# Shaping a nanobody against a ribosomal L7/L12-like protein

The target, a ribosomal L7/L12-like protein from Ornithinimicrobium, or possibly one domain of it: MGLFGNDDQIRSLTRQVTDLKAQVQRLTAVVELLAREQGVSTAALAAVAPAEEPWVDEARRMKAETGPIAAIKLVRERTGMGLREAKEAVDRL

The starting nanobody: QVQLVESGGGLVQAGGSLRLSCTASGRTSSIDVMAWFRQAPGKERDRVSAILIEFDLTWYHDSVKGRFTISRDNAKNTVYLQMNSLKPEDTAVYYCAADTLSPTGPVYTYDYWGQGTQVTVSS

Modelled complex:
């Protein structure tokens, strides 16, 4: 009898994440193919389903209007990122 | 919890300088940001400056940029606001604030606040 532990949960969650990423990639490819077949421009596609995560535009505005520390807090609030990761994300905006 | 105590306020003539201090005590290891706010009579509390401690990332409101400098001394758990070229419109109660950057809290809120120190700039 094996012991259950965090390793089993991590392995299961890792597989689920991998599966979801593959599903997103497949769906993205299908959407891009259909858009090309129907003559939908990149601009029109971006207007309906923008390529960036929803928080990116909000964080960019916050950085410009209130400053990078406020933007970092916003990114952490929206995404749950660690502080270093959020700071690096805001740096790239 | 965390307690913040401000000092260094007072009366100064326009063009003069003051240095405010804010000393943190208690469970200070969780503090990610320290900031200065000010509230003039009849006005809402405004943000003045902030520092993200781990990276020494500083921010200044446009109205004070170039005149005010935030700095810190980790050994003393103290943050300073050096205020130069003071103007009458800088007159306010200045508050020290500290925050943990919790992902569950509102963006503009700070967890801990000091009592405030009065700064008065005469013409």
């Amino acid at each position: 009898m094996g012991l259950f532990g965090n390793d089993d949960q991590i392995r299961s969650l890792t597989r689920q994440v991998t599966d979801l990423k593959a599903q997103v990639q497949r769906l993205t490819a299908v959407v891009e193919l259909l858009a090309r077949e129907q003559g939908v421009s990149t601009a029109a596609l971006a207007a309906v389903a923008p390529a960036e995560e929803p928080w990116v535009d909000e964080a960019r505005r916050m950085k410009a209007e209130t400053g990078p520390i406020a933007a970092i807090k916003l990114v952490r609030e929206r995404t749950g990122m660690g502080l270093r990761e959020a700071k690096e994300a805001v740096d790239r905006l | 919890q965390v307690q913040l105590v401000e000092s260094g306020g007072g009366l100064v003539q326009a063009g003069g300088s003051l240095r405010l201090s804010c000393t943190a005590s208690g469970r200070t290891s969780s503090i990610d940001v320290m900031a200065w706010f000010r509230q003039a009579p009849g006005k809402e509390r405004d943000r003045v400056s902030a520092i993200l401690i781990e990276f020494d990332l500083t921010w200044y409101h446009d109205s004070v940029k170039g005149r005010f400098t935030i700095s810190r001394d980790n050994a003393k758990n103290t943050v300073y606001l050096q205020m130069n070229s003071l103007k009458p419109e800088d007159t306010a109660v200045y508050y020290c604030a500290a925050d943990t950057l919790s992902p569950t809290g509102p963006v503009y809120t700070y967890d801990y606040w000091g009592q405030g120190t009065q700064v008065t700039v005469s013409s």

The site is mostly helical and lies between target residues Thr66 and Lys87. It mixes hydrophobic side chains (Pro68, Ile69, Ile72, Leu74, Leu83) with charged ones (Lys73, Arg76, Glu77, Arg78, Arg84, Lys87).

All structures and binding outcomes here are computed predictions, and none has been measured. Each step is compared with the working design, the best one so far. Nanobody numbering is sequential along the chain, without an antibody scheme.

## Step 1: Positions 105 and 109

Gly105His + Thr109Ile leaves computed binding about the same. Neither the starting nanobody nor this CDR3 variant has a reliable pose on the target, so there are no contacts to compare. The starting sequence remains the working design.

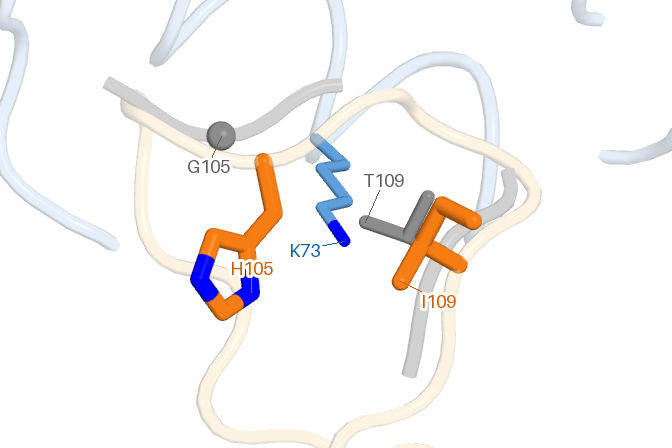
Gly105His and Thr109Ile with target Lys73; in the close-ups, old side chains are gray, new ones orange and target residues blue. The close-ups each come from a single predicted structure, whose polar contacts are dashed; the discussion ignores those that don't recur across predictions.

## Step 2: Positions 101 and 108

Leu101Phe + Tyr108Ser is predicted to improve binding, and a defined pose emerges. In CDR3, Phe101 lies against target Lys73, Arg76 and Leu83, while Ser108 makes no consistent contact. A flat ring suits both a leucine and the long hydrocarbon stems of basic residues, which makes Phe101 the tempting explanation, though removing the tyrosine could also help. Both changes are kept.

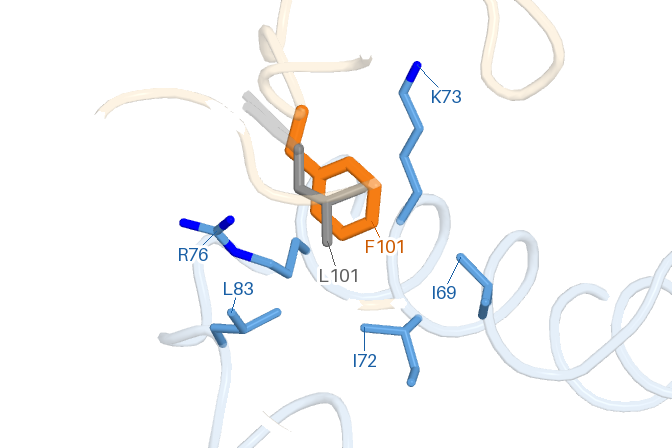
Leu101Phe with target Ile69, Ile72, Lys73, Arg76 and Leu83.

## Step 3: Positions 55 and 101

With Phe55Ile + Phe101Tyr, computed binding goes down sharply and the pose becomes uncertain. In the working design, Phe55 of CDR2 rests on target Leu83, Arg84 and Lys87, so both rings touch Leu83. Isoleucine gives up one aromatic face, and tyrosine adds a polar hydroxyl to the other. Either could be responsible, and neither is kept.

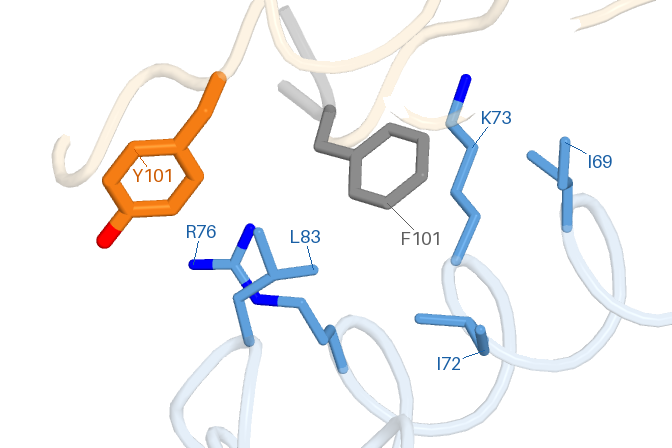
Phe101Tyr laid onto the working design's pose, with target Ile69, Ile72, Lys73, Arg76 and Leu83.

## Step 4: Positions 50 and 109

Ala50Leu + Thr109Asp is predicted to be very damaging, leaving no dependable pose. Ala50 in CDR2 only grazes target Ile69, and Thr109 makes a backbone hydrogen bond to target Lys73. An acid near a lysine sounds attractive, but a backbone bond needs no side-chain charge. Aspartate may disturb the loop, or leucine may crowd its neighbours. The pair is discarded.

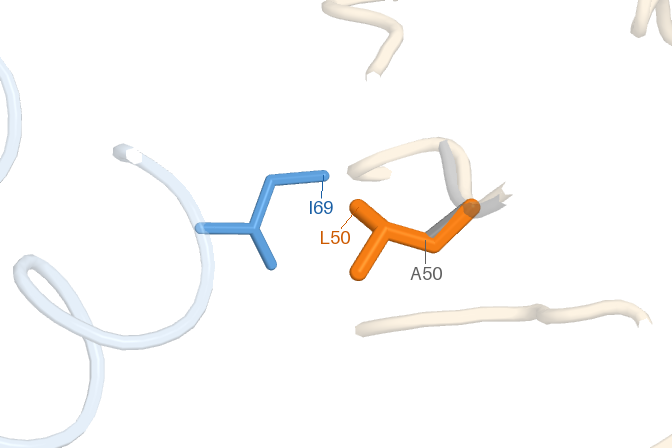
Ala50Leu placed on the working design's pose, with target Ile69.

## Step 5: Positions 54 and 55

For Glu54Asp + Phe55Gly, the predicted effect is strongly negative, with no convincing placement on the target. Both original CDR2 residues touch target Leu83, and Phe55 also covers Arg84 and Lys87. Shortening one side chain and deleting the other probably strips away that packing, and glycine may loosen the loop too. The working design stands.

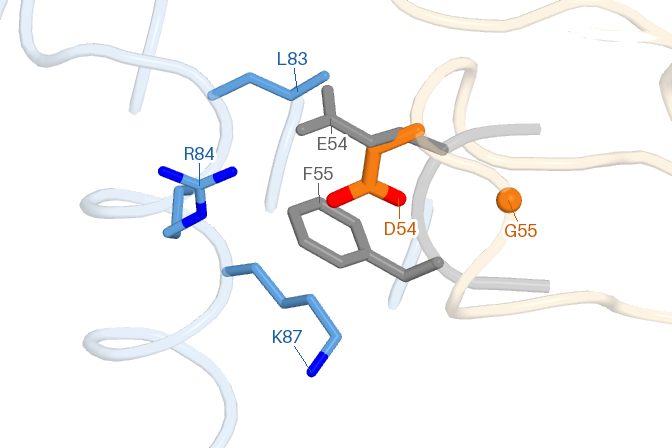
Glu54Asp and Phe55Gly with target Leu83, Arg84 and Lys87.

## Step 6: Position 51

Ile51Tyr is predicted to be advantageous and is carried forward. This CDR2 position merely brushes target Ile69 both before and after, so the contacts do not explain the gain. Tyrosine might support the loop from within the nanobody, but that is conjecture.

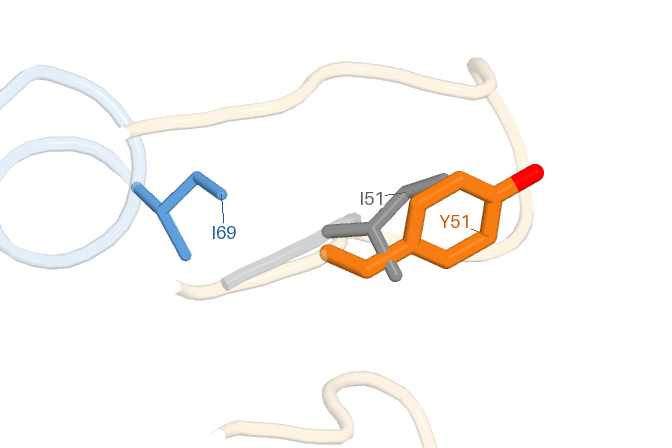
Ile51Tyr with target Ile69.

## Step 7: Position 52

Leu52Tyr is predicted to impair binding severely, and the pose is lost. Leu52 in CDR2 sits against target Ile69 and Leu83, an aliphatic side chain on an aliphatic surface. The longer, rigid tyrosine with its polar tip probably fits that space poorly. Leucine stays.

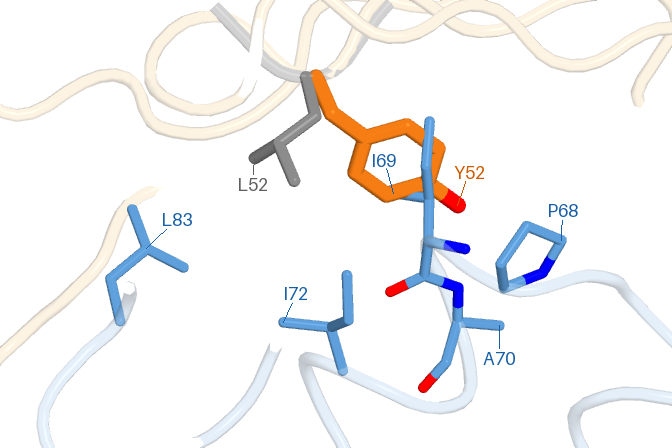
Leu52Tyr overlaid on the working design's pose, with target Pro68, Ile69, Ala70, Ile72 and Leu83.

## Step 8: Positions 105 and 107

Computed binding goes up with Gly105Ser + Val107Leu, and both CDR3 changes join the working design. Val107 touches target Leu74 and Glu77 and makes a backbone hydrogen bond to Lys73, whereas Leu107 packs against all of these without that bond. Position 105 stays peripheral, its glancing contact moving from target Glu77 to Lys73, and the nanobody's Asp99 stops packing against Lys73. Leucine's longer reach may outweigh the losses, although serine could also help by restraining the loop.

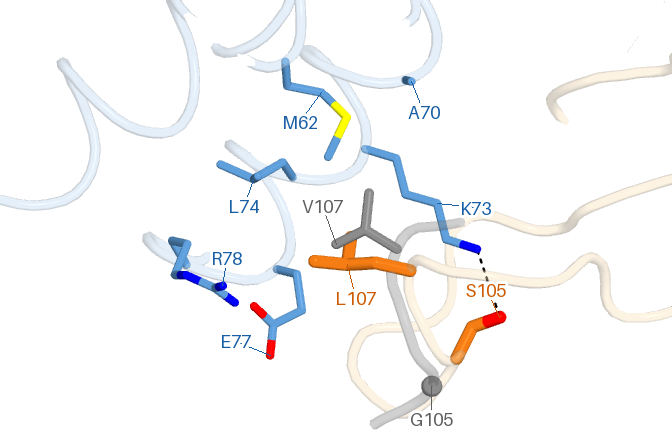
Gly105Ser and Val107Leu with target Met62, Ala70, Lys73, Leu74, Glu77 and Arg78.

## Step 9: Positions 32 and 58

The predicted effect of Asp32Thr + Thr58Ile is positive, so both are retained. In CDR1, Asp32 hardly reaches target Leu83, but Thr32 settles against it; an uncharged side chain with a methyl group is plausibly a better neighbour for leucine. In CDR2, position 58 goes from skimming target Ile69 to no stable contact. Elsewhere, Leu52 gains packing on target Ile72, and Phe101 gains a backbone hydrogen bond to target Arg76. The interface seems to adjust as a whole, and the credit cannot be divided.

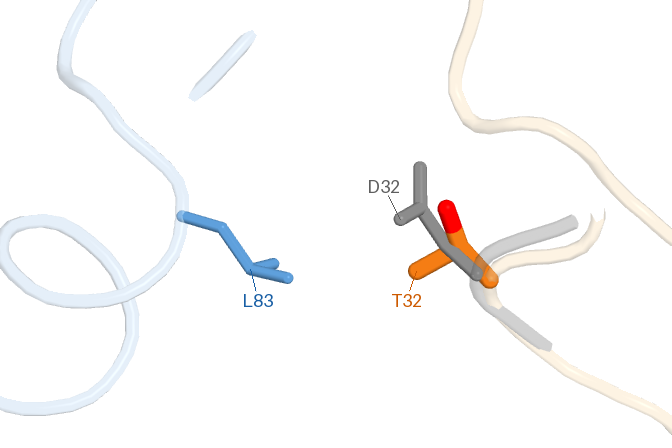
Asp32Thr with target Leu83.

## Step 10: Positions 52 and 109

Leu52Val + Thr109Ile sends computed binding far down, without a trustworthy pose. Leu52 now lies against target Ile69 and Ile72, which the shorter valine may struggle to reach. Isoleucine could in principle keep Thr109's backbone bond to target Lys73, but its neutral showing in step 1 says little, since that design had no defined pose to lose. Neither change is adopted.

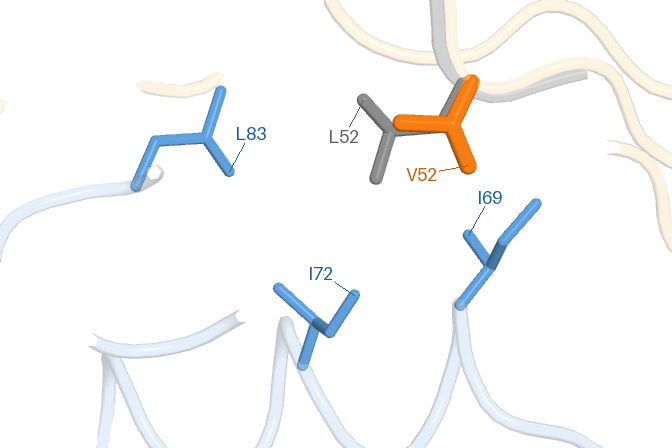
Leu52Val laid onto the working design's pose, with target Ile69, Ile72 and Leu83.

## Step 11: Positions 52 and 109

Leu52Tyr + Thr109Ser is predicted to be highly damaging, and the model no longer settles on a pose. Tyrosine replaces the leucine that meets target Ile69 and Ile72, and it causes a comparable drop alone in step 7. It may therefore account for this result, leaving open whether serine preserves the backbone bond from position 109 to target Lys73. Both are set aside.

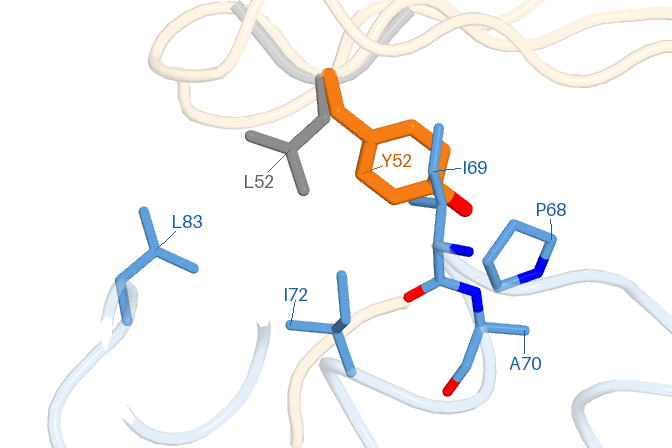
Leu52Tyr placed on the working design's pose, with target Pro68, Ile69, Ala70, Ile72 and Leu83.

## Step 12: Positions 55 and 57

Phe55Leu + Leu57Phe is predicted to impair binding, though the pose survives. Leu55 keeps the contacts with target Leu83, Arg84 and Lys87, and Phe57 adds Lys87 to the Pro68 and Ile69 that Leu57 touches. The losses appear nearby: the nanobody's Leu52 trades target Ile72 for Leu83, and its Trp59 leaves target Thr66 and Gly67. Moving the ring seems to shift how CDR2 sits, so an added local contact need not mean a better interface. The swap is not kept.

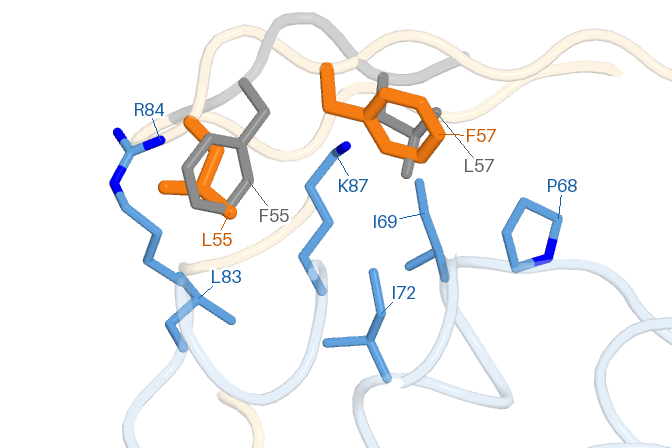
Phe55Leu and Leu57Phe with target Pro68, Ile69, Ile72, Leu83, Arg84 and Lys87.

## Step 13: Positions 101 and 107

With Phe101Tyr + Leu107Arg, the predicted effect is heavily negative and no reliable pose remains. Phe101 is surrounded by target Ile72, Lys73, Arg76 and Leu83, where a hydroxyl may be hard to accommodate. Leu107 lies along target Lys73, Leu74 and Glu77; arginine could pair with the glutamate, but also brings positive charge toward the lysine. As in step 3, the tyrosine cannot be judged separately. The working design is unchanged.

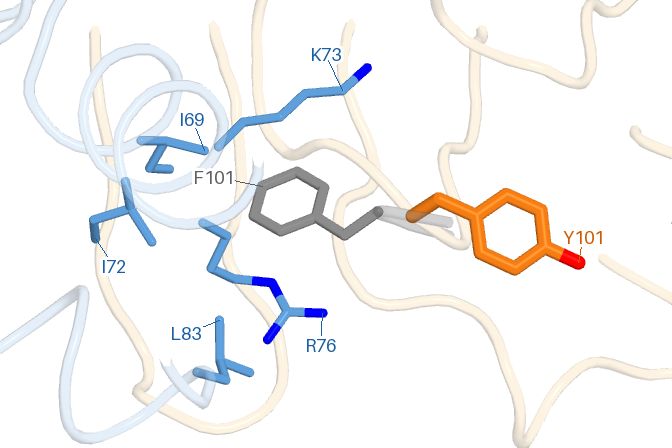
Phe101Tyr overlaid on the working design's pose, with target Ile69, Ile72, Lys73, Arg76 and Leu83.

## Step 14: Position 101

Phe101Ile makes computed binding fall steeply, and the placement becomes unreliable. Isoleucine is hydrophobic too, but shorter and branched near the backbone, so it probably cannot span target Ile72, Lys73, Arg76 and Leu83 as the ring does. Shape appears to matter as well as hydrophobicity, and phenylalanine stays.

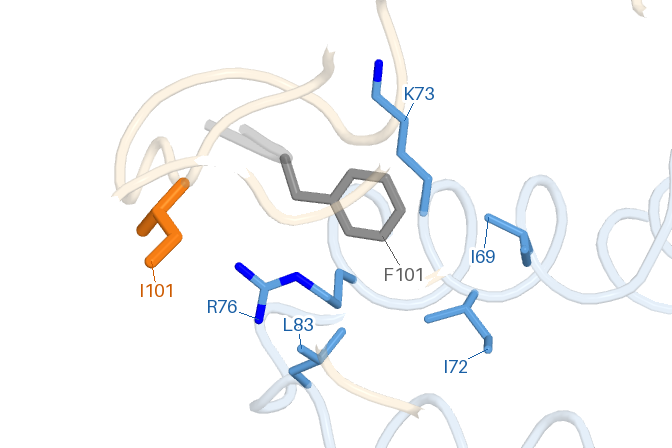
Phe101Ile laid onto the working design's pose, with target Ile69, Ile72, Lys73, Arg76 and Leu83.

## Step 15: Positions 32 and 55

Thr32Met + Phe55Tyr is predicted to impair binding greatly, leaving the pose unresolved. Thr32 and Phe55 both meet target Leu83, with the ring extending to Arg84 and Lys87. Both replacements are larger, so crowding around Leu83 is plausible, as is a poorly placed hydroxyl. Neither goes forward.

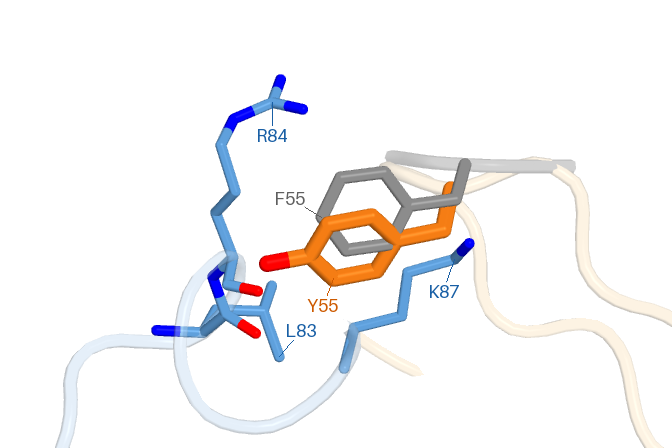
Phe55Tyr placed on the working design's pose, with target Leu83, Arg84 and Lys87.

## Step 16: Position 101

Phe101Gly has a large negative predicted effect, and no defined pose is found. Glycine removes the ring that packs against target Ile72, Lys73, Arg76 and Leu83. The backbone could still bond to Arg76, but that possibility seems insufficient without the side chain. Phe101 is retained.

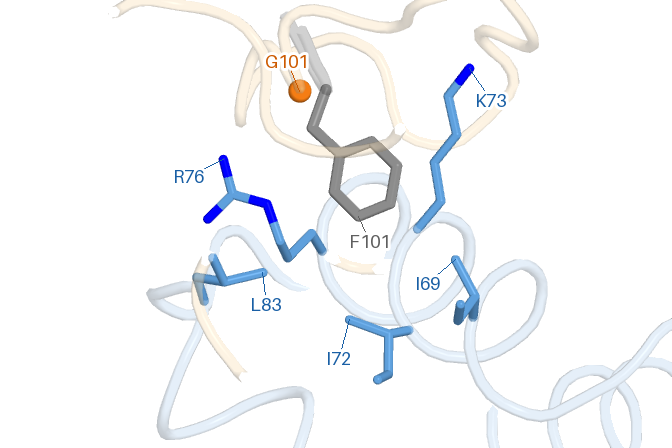
Phe101Gly overlaid on the working design's pose, with target Ile69, Ile72, Lys73, Arg76 and Leu83.

## Step 17: Position 57

Computed binding goes down a long way with Leu57Trp, and confidence in the pose goes with it. Leu57 rests on target Pro68 and Ile69, where the broad indole is probably too bulky. That reading agrees with the milder decline seen with phenylalanine in step 12, although position 55 also changes there. Leucine remains.

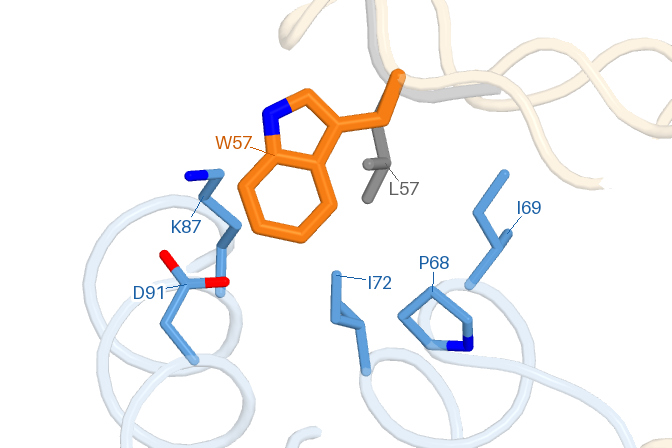
Leu57Trp laid onto the working design's pose, with target Pro68, Ile69, Ile72, Lys87 and Asp91.

## Step 18: Positions 55 and 99

Phe55Asn + Asp99Leu is predicted to be severely damaging and yields no credible pose. A small polar amide replaces the ring lying on target Leu83, Arg84 and Lys87, while leucine cannot make the salt bridge that Asp99 of CDR3 forms with target Lys73. Either loss could explain the result, and both changes are dropped.

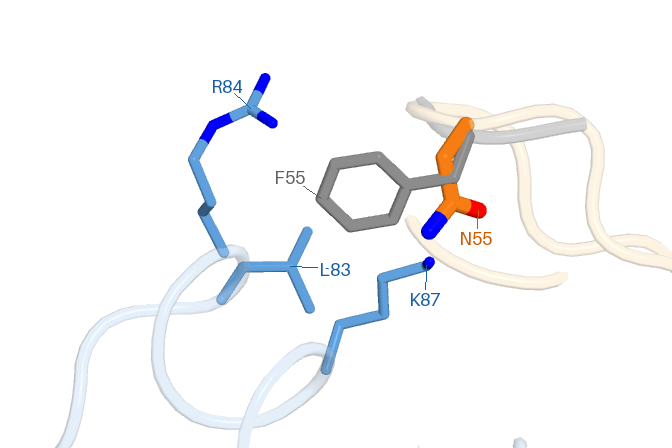
Phe55Asn placed on the working design's pose, with target Leu83, Arg84 and Lys87.

## The resulting design

The best design is the one from step 9, carrying Asp32Thr + Ile51Tyr + Thr58Ile + Leu101Phe + Gly105Ser + Val107Leu + Tyr108Ser. Its predicted binding is far better than the starting nanobody's, and its interface is modelled with confidence.

Its sequence: QVQLVESGGGLVQAGGSLRLSCTASGRTSSITVMAWFRQAPGKERDRVSAYLIEFDLIWYHDSVKGRFTISRDNAKNTVYLQMNSLKPEDTAVYYCAADTFSPTSPLSTYDYWGQGTQVTVSS

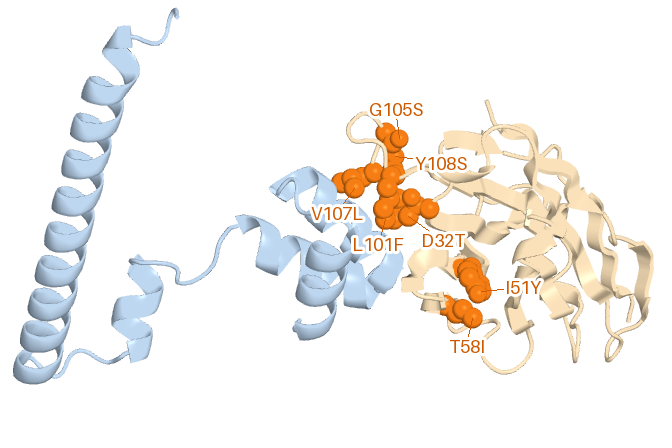
The whole final complex, with the target pale blue, the nanobody pale orange and side chains that differ from the start as orange spheres.

## What this target wants from a binder

The predictions favor closely fitted hydrophobic side chains over target Pro68, Ile69, Ile72 and Leu83. The clearest preferences, each supported by single changes, are phenylalanine at nanobody position 101 and leucine at 52 and 57. Phe55 covers target Leu83, Arg84 and Lys87, though its replacements are only tried in pairs. Thr32 and Glu54 also meet Leu83, Val33 meets Ile69, and Trp59 and framework Arg47 cover the edge around target Thr66. Tyr51 is favored despite little direct contact.

Target Lys73 is the modelled polar anchor. The nanobody engages it through a salt bridge from Asp99 and backbone hydrogen bonds from Pro106 and Thr109, while Leu107 packs against it and target Leu74 and Glu77. This suggests keeping an acid at 99, an aliphatic side chain at 107 and the shape of CDR3.

The predictions argue against shrinking Phe101, or putting tyrosine at 52 or tryptophan at 57. Paired changes also suggest caution about adding hydroxyls to the rings at 55 and 101, shortening Leu52 or placing positive charge at 107. On this surface, the models favor a matching shape over extra bulk.